User: What surface of this gammaproteobacterial guanine deaminase does the minibinder cover?

Target: MHAQFLQQAIDLAIKNVHTGNGGPFGAVICQDNKVIAACSNIVTCSNDPTAHAEITAIRTACKHLNNFQLTDCTLYSSCEPCPMCLGAIYWARLEQVYFACNHLDAAQAGFDDSFIYNEIAVAPEKRTINMQHLEIRNVHEIT

Starting binder: SAALAILKIILKNAKLMYEKGRPMSKAEQRRARREIARYTSARTARELVDMMVRLFRQGKLPR

In silico complex, binder last:
């Protein structure tokens, strides 16, 4: 049963090359062995850099169930989720995840998820993006 | 599976284009088509490779 739904995610990824809607990535979410979301990357057509297949599938499944938690659902992704999608998976409370291509299959070109994992692991002030804690003072305390 | 093998070839060549900052050369396209054609028809292989190149040139092939 899992192999069938993972295969569907792979097929969505390949089909998405022909649509031009986004990158070659697909995701399927199931509840009780029924597909409730079958989505592709739509970054390009939506101008939404967060619209990975996994994010789109989570949003679709939540809307379908009218619930912000997917506690009894399984995600099938054509590729290992990136750090953004991994965080979304945890926030959605998905029960389990299966993926086909791993991050090494996607990462060899040097633009990869490992940069983001390294950035998460360091303090905000050490990150490449300028990121600062700003203390907000009570204006009545200024003389 | 055949689909998984095709997907891996697509990902490899998309990454190659981004790494080099250019579309696949004609030789690279022929190689990709041969690899994909191991798992599907020659027509499907050509269509996939041609579309990947077209999308990359148009700036429409995201990561």
């Amino acid at each position: 049963m899992h192999a069938q739904f993972l295969q569907q995610a792979i097929d969505l990824a390949i089909k998405n090359v022909h649509t031009g809607n986004g990158g070659p990535f697909g995701a399927v979410i199931c509840q009780d062995n029924k597909v409730i979301a079958a989505c592709s990357n739509i970054v390009t057509c939506s101008n939404d850099p967060t619209a990975h297949a996994e994010i789109t599938a989570i949003r679709t499944a939540c809307k379908h169930l009218n619930n912000f938690q997917l506690t009894d659902c399984t995600l099938y992704s054509s590729c290992e989720p990136c750090p953004m999608c991994l965080g979304a998976i945890y926030w959605a409370r998905l029960e389990q995840v299966y993926f086909a291509c791993n991050h090494l299959d996607a990462a060899q070109a040097g633009f990869d998820d490992s940069f983001i994992y390294n950035e998460i692991a360091v303090a905000p002030e050490k990150r490449t993006i300028n990121m600062q804690h700003l203390e907000i003072r009570n204006v009545h305390e200024i003389t | 599976s055949a689909a998984l093998a095709i997907l891996k070839i697509i990902l490899k060549n998309a990454k190659l284009m981004y790494e080099k900052g250019r579309p696949m050369s004609k030789a690279e396209q022929r190689r990709a088509r041969r690899e994909i054609a191991r798992y599907t028809s020659a027509r499907t292989a050509r269509e996939l490779v041609d579309m990947m190149v077209r999308l990359f040139r148009q700036g429409k092939l995201p990561r």

Advisor: It covers a largely nonpolar stretch. The binder's first helix lies across target Ile10, Ala13, Ile14, Val17, Pro24, Phe25 and Cys101, and reaches Asp105 to Ala109. Its third helix meets target Ile14, Val17, His18 and Gly20, while its tail runs past Gly22, Gly23, Val43 and Thr44 and forms a salt bridge with Asp113. All structures and binding effects here come from computation, not measurement.

User: Does the first trial, L11Q/L48V, improve binding?

Advisor: No, it is a predicted regression. Binder Leu11 rests against target Phe25 and Cys101. Glutamine keeps Phe25, trades Cys101 for Cys79 and hydrogen-bonds to the Pro24 backbone. In the third helix, Leu48 covers target Ile14, Val17 and His18, whereas the shorter valine only grazes the last two. Either loss of nonpolar contact could be responsible.

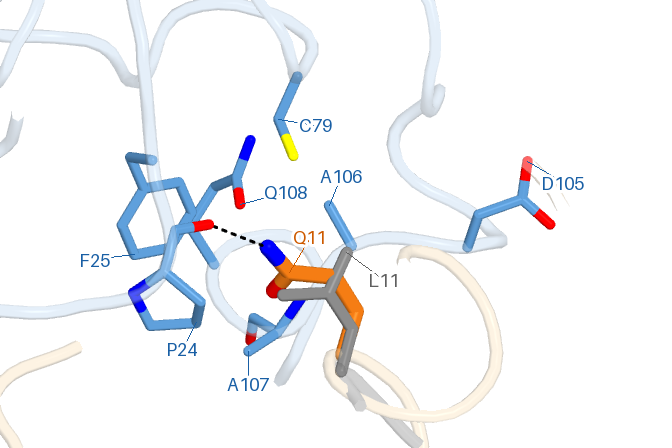
L11Q, with the old side chain gray, the new one orange and target residues, including Pro24, Phe25 and Cys79, blue. Throughout, dashed lines are the polar contacts of just the one model drawn; the text goes by what most predictions agree on, which may be fewer bonds.

User: Does binding survive L11A/E47F intact?

Advisor: No, it is predicted to weaken sharply. No reliable bound arrangement emerges, so new contacts cannot be described. Alanine removes most of the side chain that meets target Phe25 and Cys101, while phenylalanine replaces a third-helix glutamate that brushes target His18. Their effects cannot be separated.

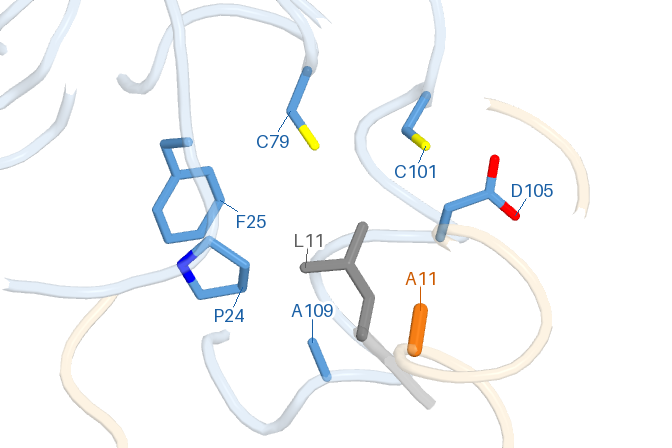
L11A, shown with target Pro24, Phe25 and Cys101.

User: Should R63K go into the affinity-maturation round?

Advisor: It is optional; predicted binding seems unaffected. The binder's terminal arginine loses its salt bridge to target Asp113, and lysine only skims Phe25 and Phe111. That bridge appears dispensable here. The starting design remains the current lead.

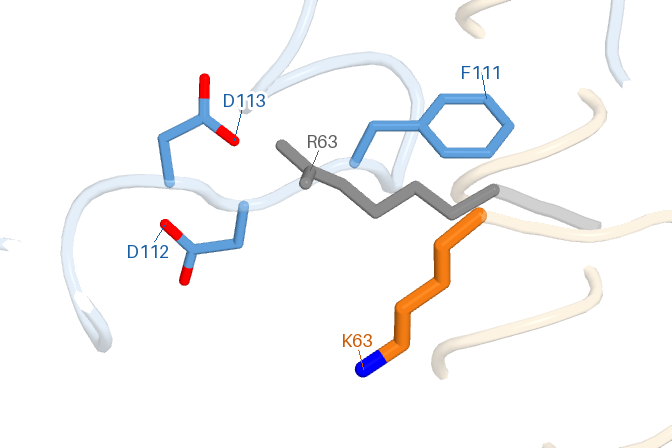
R63K, shown with target Phe111, Asp112 and Asp113.

User: Is L55H an improvement?

Advisor: No, computed binding is neither better nor worse. Like leucine, histidine at this third-helix position lies against target Gly20, and it adds a hydrogen bond to the Val17 backbone. The bond may merely repay the cost of taking a polar group out of water.

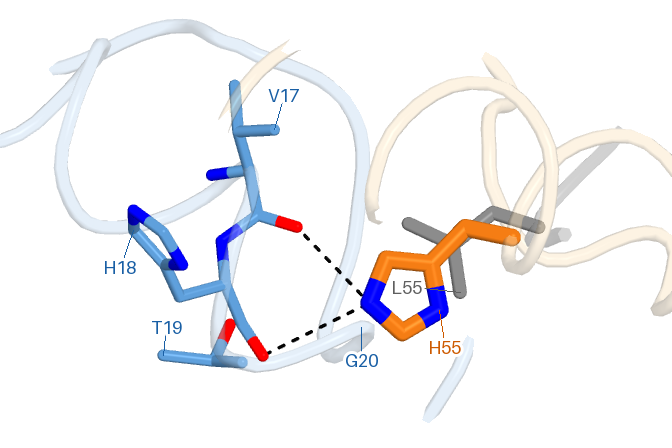
L55H, shown with target Val17, His18 and Gly20.

User: Does binding hold up under K60Y?

Advisor: No, it weakens in the prediction. Lys60, in the binder's tail, touches target Thr44 and makes a backbone hydrogen bond with it. Tyrosine moves to target Gly22 and Gly23, which binder Pro62 no longer covers. Binder Arg63 gains contacts with target His52, Glu80 and Cys82, but these apparently do not make up for the disturbed tail.

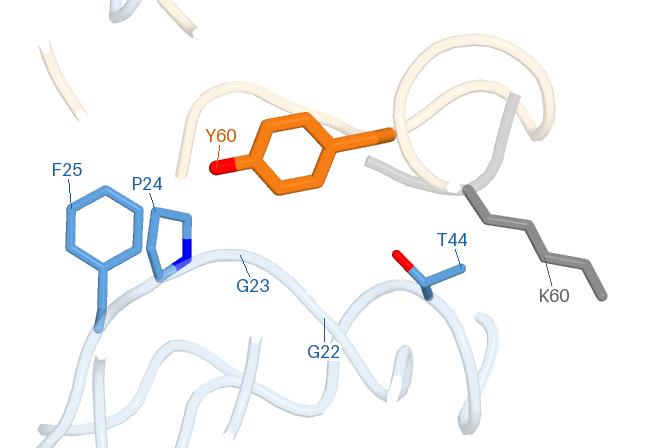
K60Y, shown with target Gly22, Gly23 and Thr44.

User: Does I6F/L48E belong in the maturation round?

Advisor: No, it seems to undermine predicted binding severely, and the complex cannot be modelled with confidence. Binder Ile6, in the first helix, and Leu48 both contact target Ile14. A bulky ring could crowd that patch, and a carboxylate would be costly to bury there, but neither substitution is isolated.

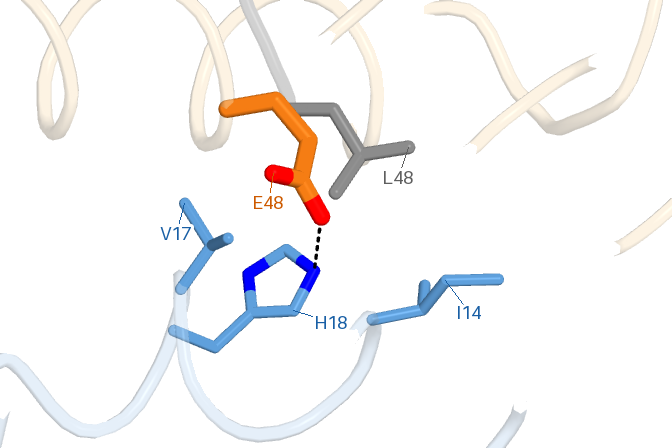
L48E, shown with target Ile14, Val17 and His18.

User: Does L4R make for better binding?

Advisor: No, the prediction is a regression. Leu4, early in the binder's first helix, sits against target Ile10. Arginine instead contacts Ala100 and hydrogen-bonds to its backbone. An exposed polar bond is probably a poor exchange for covering a hydrophobic side chain.

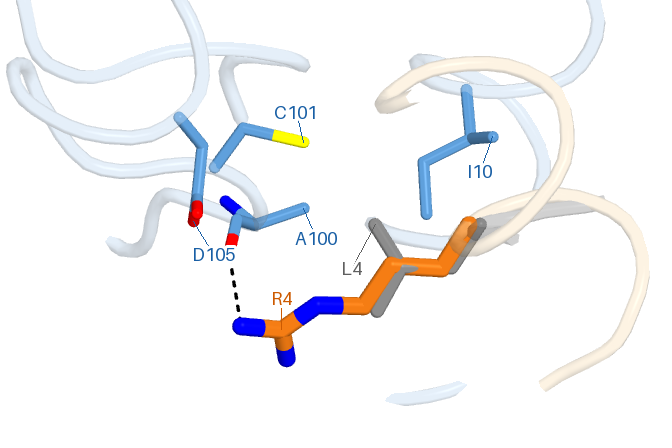
L4R, shown with target Ile10, Ala100 and Cys101.

User: Does binding come through S1Y/R63K intact?

Advisor: No, it is expected to weaken. The binder's opening serine hydrogen-bonds to target Gln7, which tyrosine hardly reaches. Lys63 again gives up the Asp113 salt bridge. Since R63K alone is neutral, S1Y is the likelier cause, perhaps through that lost hydrogen bond.

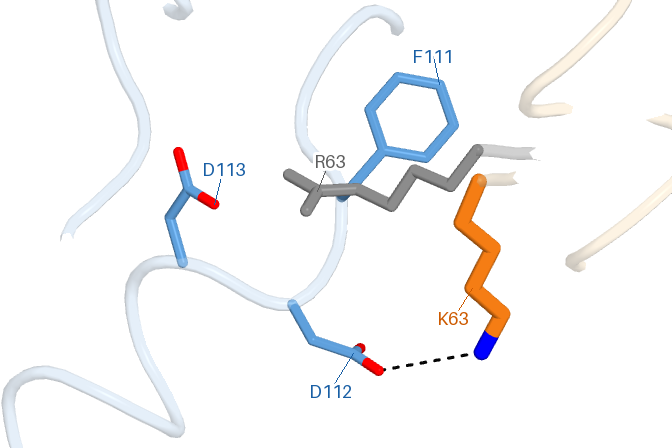
R63K in this pair, shown with target Phe111, Asp112 and Asp113.

User: Should L16M/Y18H go forward into maturation?

Advisor: Yes, it seems to boost predicted binding, and the pair becomes the current lead. Both positions lie in the binder's first helix, and neither holds a steady target contact before or after. The contacts do not explain the gain, or say which substitution supplies it.

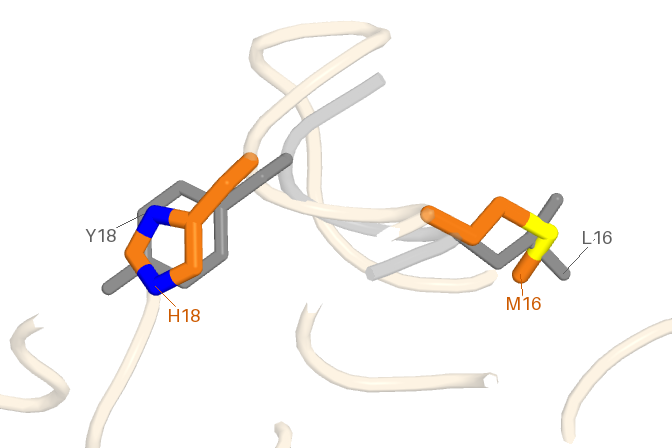
Y18H and L16M, with no target residue close enough to draw.

User: Does M51A/P62I improve on that?

Advisor: Yes, it is a predicted improvement and joins the current lead. In the third helix, Met51 touches target Val17, while the smaller alanine meets both Val17 and His18, perhaps allowing a closer approach.

In the tail, Pro62 lies against target Gly22, Gly23 and Val43. Isoleucine contacts Thr44 and forms a backbone-to-backbone hydrogen bond with Gly23, plausibly using the amide hydrogen that proline lacks. Binder Arg63 gains target Phe25, His52 and the Glu80 backbone, while Lys60 loses its bond to Thr44. Neither substitution can take the credit alone.

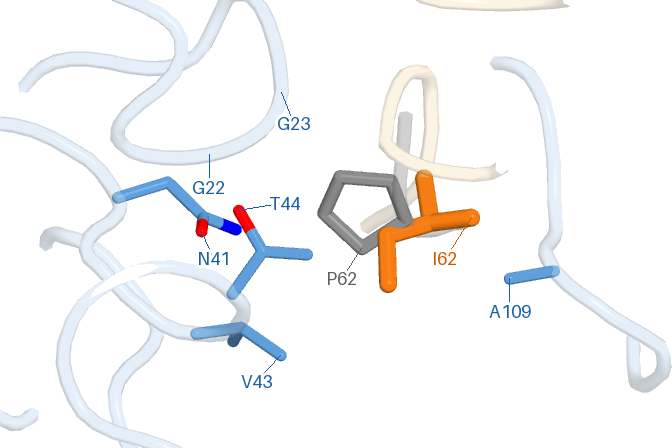
P62I, shown with target Gly22, Gly23, Val43 and Thr44.

User: Does binding survive T44V in the binder?

Advisor: Yes, and it is predicted to improve, so Val44 enters the current lead. This third-helix threonine has no steady target contact, and valine, with a methyl in place of the hydroxyl, only brushes target His18. Binder Glu47 gains a hydrogen bond to that histidine and Leu55 reaches target Gly22, although some contacts with target Ala13 and Val17 disappear. The benefit may be indirect, through a shift in how the helix sits.

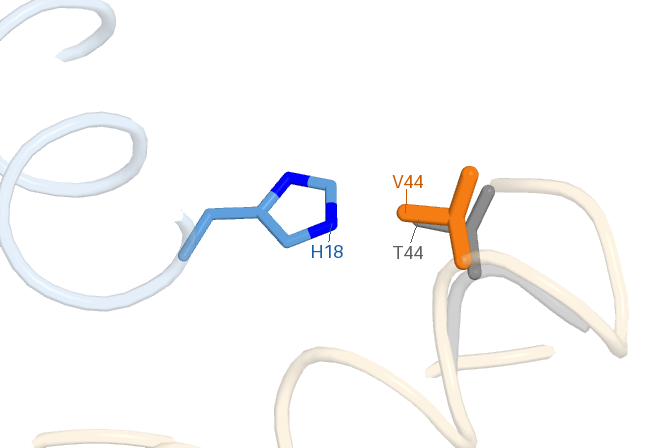
Binder T44V, shown with target His18.

User: Is L11K/L61G one for the maturation round?

Advisor: No, it seems to undermine computed binding badly. Binder Leu11 now contacts target Phe25, Cys79, Cys101 and Asp105. Lysine keeps the first two, reaches Ala106 and hydrogen-bonds to the Pro24 backbone, but brings a charge into mostly nonpolar surroundings. Leu61 makes only glancing contact, as does glycine, which could loosen the tail. Binder Glu47 also loses its bond to target His18. Either substitution may contribute.

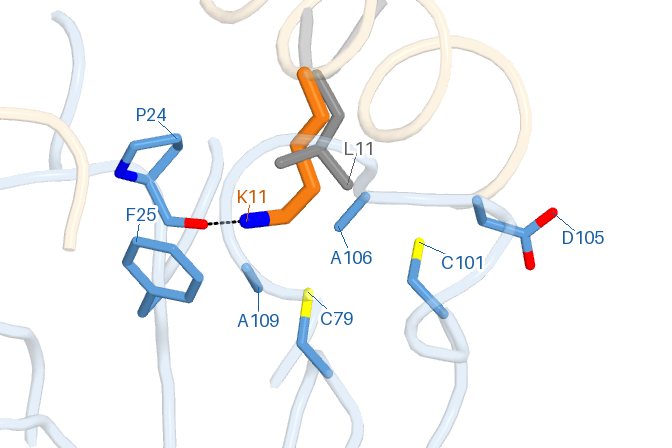
L11K, shown with target Pro24, Phe25, Cys79 and Cys101.

User: Does L11I/K15Q represent an improvement?

Advisor: No, predicted binding is about level. Of leucine's four target partners, isoleucine keeps only Cys101. Further along the first helix, Lys15 grazes target Ala107, and glutamine hydrogen-bonds to its backbone. Retaining a sizeable nonpolar side chain at binder position 11 may matter more than keeping every contact.

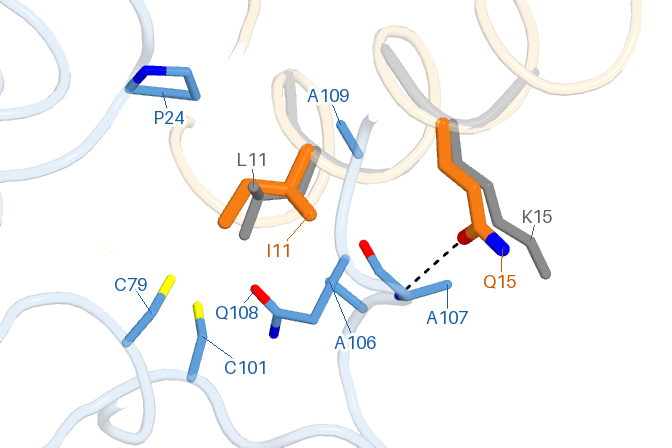
L11I and K15Q, shown with target Cys79, Cys101 and Ala107.

User: Is binding preserved with L7Y/K8W?

Advisor: No, it weakens in the model. Binder Leu7 sits against target Ile10, Ile14 and Cys101. Tyrosine keeps these and reaches much further, hydrogen-bonding to Ser78 and the Pro24 backbone. Tryptophan retains Lys8's contact with target Cys101 and adds Asp105. However, binder Leu11 loses target Phe25, Cys79 and Asp105, suggesting that one or both rings crowd the first helix's fit.

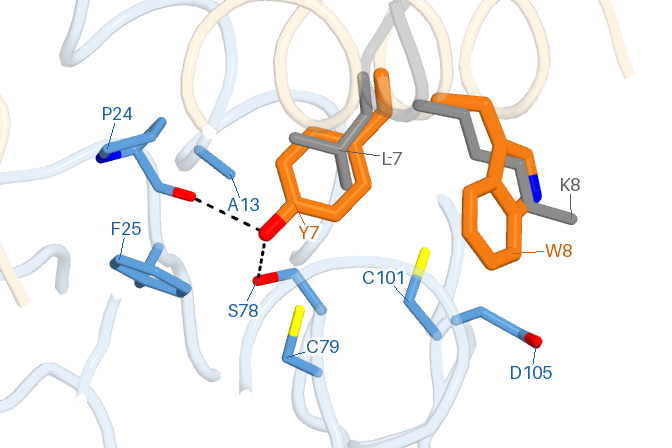
L7Y and K8W, shown with target Pro24, Ser78, Cys101 and Asp105.

User: Should K15Q by itself go into maturation?

Advisor: It is optional, as modelled binding seems unaffected. Glutamine exchanges lysine's light touch on target Ala107 for contact with Gln108. This position seems not to need its charge, and the result suggests that L11I is also roughly neutral.

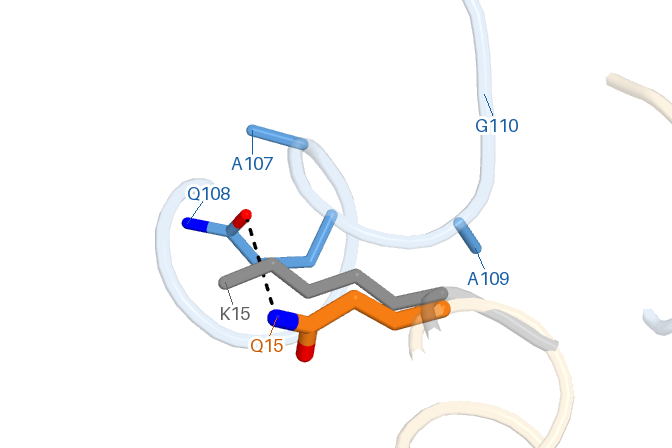
K15Q, shown with target Ala107, Gln108 and Ala109.

User: Does E47M/L61H improve binding?

Advisor: No, it is a large predicted regression. Methionine still touches target His18 but cannot keep Glu47's hydrogen bond. In the tail, Leu61 skims target Gly23 and Pro24, and histidine only Gly23. The lost bond is a plausible cause, but the other pair that replaces Leu61 also fares very poorly, so that leucine may matter more than its contacts imply.

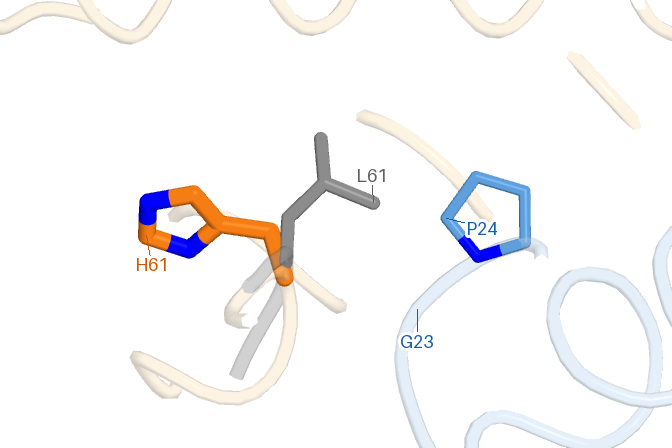
L61H, shown with target Gly23 and Pro24.

User: Does binding survive I62L?

Advisor: Yes, it is predicted to stay intact. Isoleucine rests on target Thr44, whereas leucine lightly touches Gly23, Phe25, Asn41, Thr44 and Phe111. The tail seems to accept either branching pattern, and the current lead keeps Ile62.

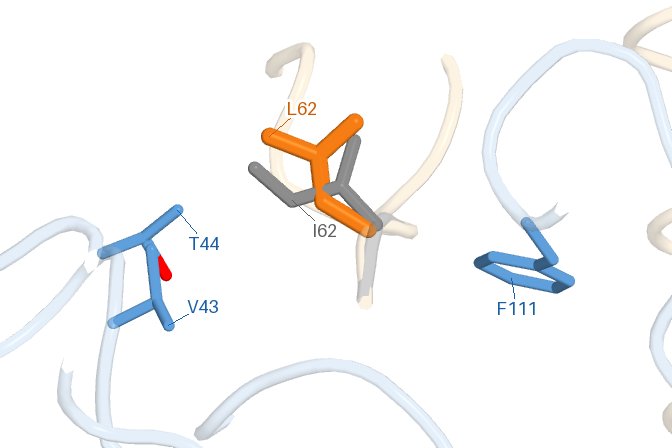
I62L, shown with target Val43, Thr44 and Phe111.

User: Should Q58E go into the maturation round?

Advisor: It is optional; predicted binding seems unchanged. Neither glutamine nor glutamate at this late third-helix position keeps a target contact, so the added charge probably stays in water.

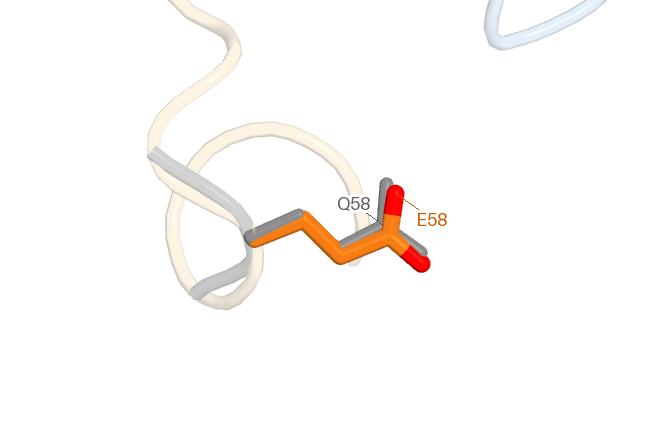
Q58E, with no target residue near enough to draw.

User: Which design comes out best overall?

Advisor: The one carrying L16M/Y18H/T44V/M51A/P62I. Its predicted binding is far better than the starting design's, and its interface is modelled with confidence.

Final binder: SAALAILKIILKNAKMMHEKGRPMSKAEQRRARREIARYTSARVARELVDAMVRLFRQGKLIR

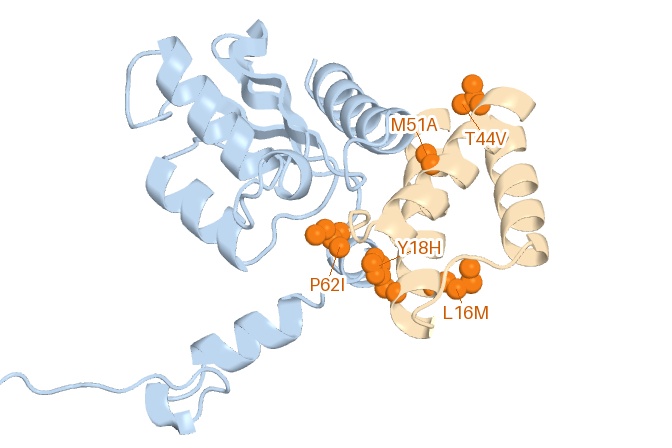
The whole final complex, with the target pale blue, the binder pale orange and side chains that differ from the start as orange spheres.

User: What does this target want from a binder?

Advisor: The predictions favor aliphatic side chains over its nonpolar face. Binder Leu4, Ile6, Leu7, Ile10 and Leu48 together cover target Ile10, Ile14, Pro24 and Cys101. Binder position 11, facing target Phe25, Cys79 and Cys101, suits leucine or isoleucine.

Around target His18, they favor valine at binder position 44 and a hydrogen-bonding partner such as Glu47. At the binder's start, they favor Ser1, which bonds to target Gln7. In the tail, the favored arrangement keeps Lys60 and Leu61, with isoleucine or leucine at 62 near target Thr44. Ala51 is supported only alongside Ile62, and Met16 and His18 only as a pair, with binder His18 touching target Ala109 in the final model. Binder positions 15, 55, 58 and 63 tolerate the alternatives tried.

The predictions argue against arginine at binder position 4 and tyrosine at 60. With less certainty, because the evidence comes from pairs, they disfavor small, polar or charged residues at 11 and 48, and large rings at 1, 6, 7 and 8. An extra hydrogen bond is not expected to help if it costs the close nonpolar fit.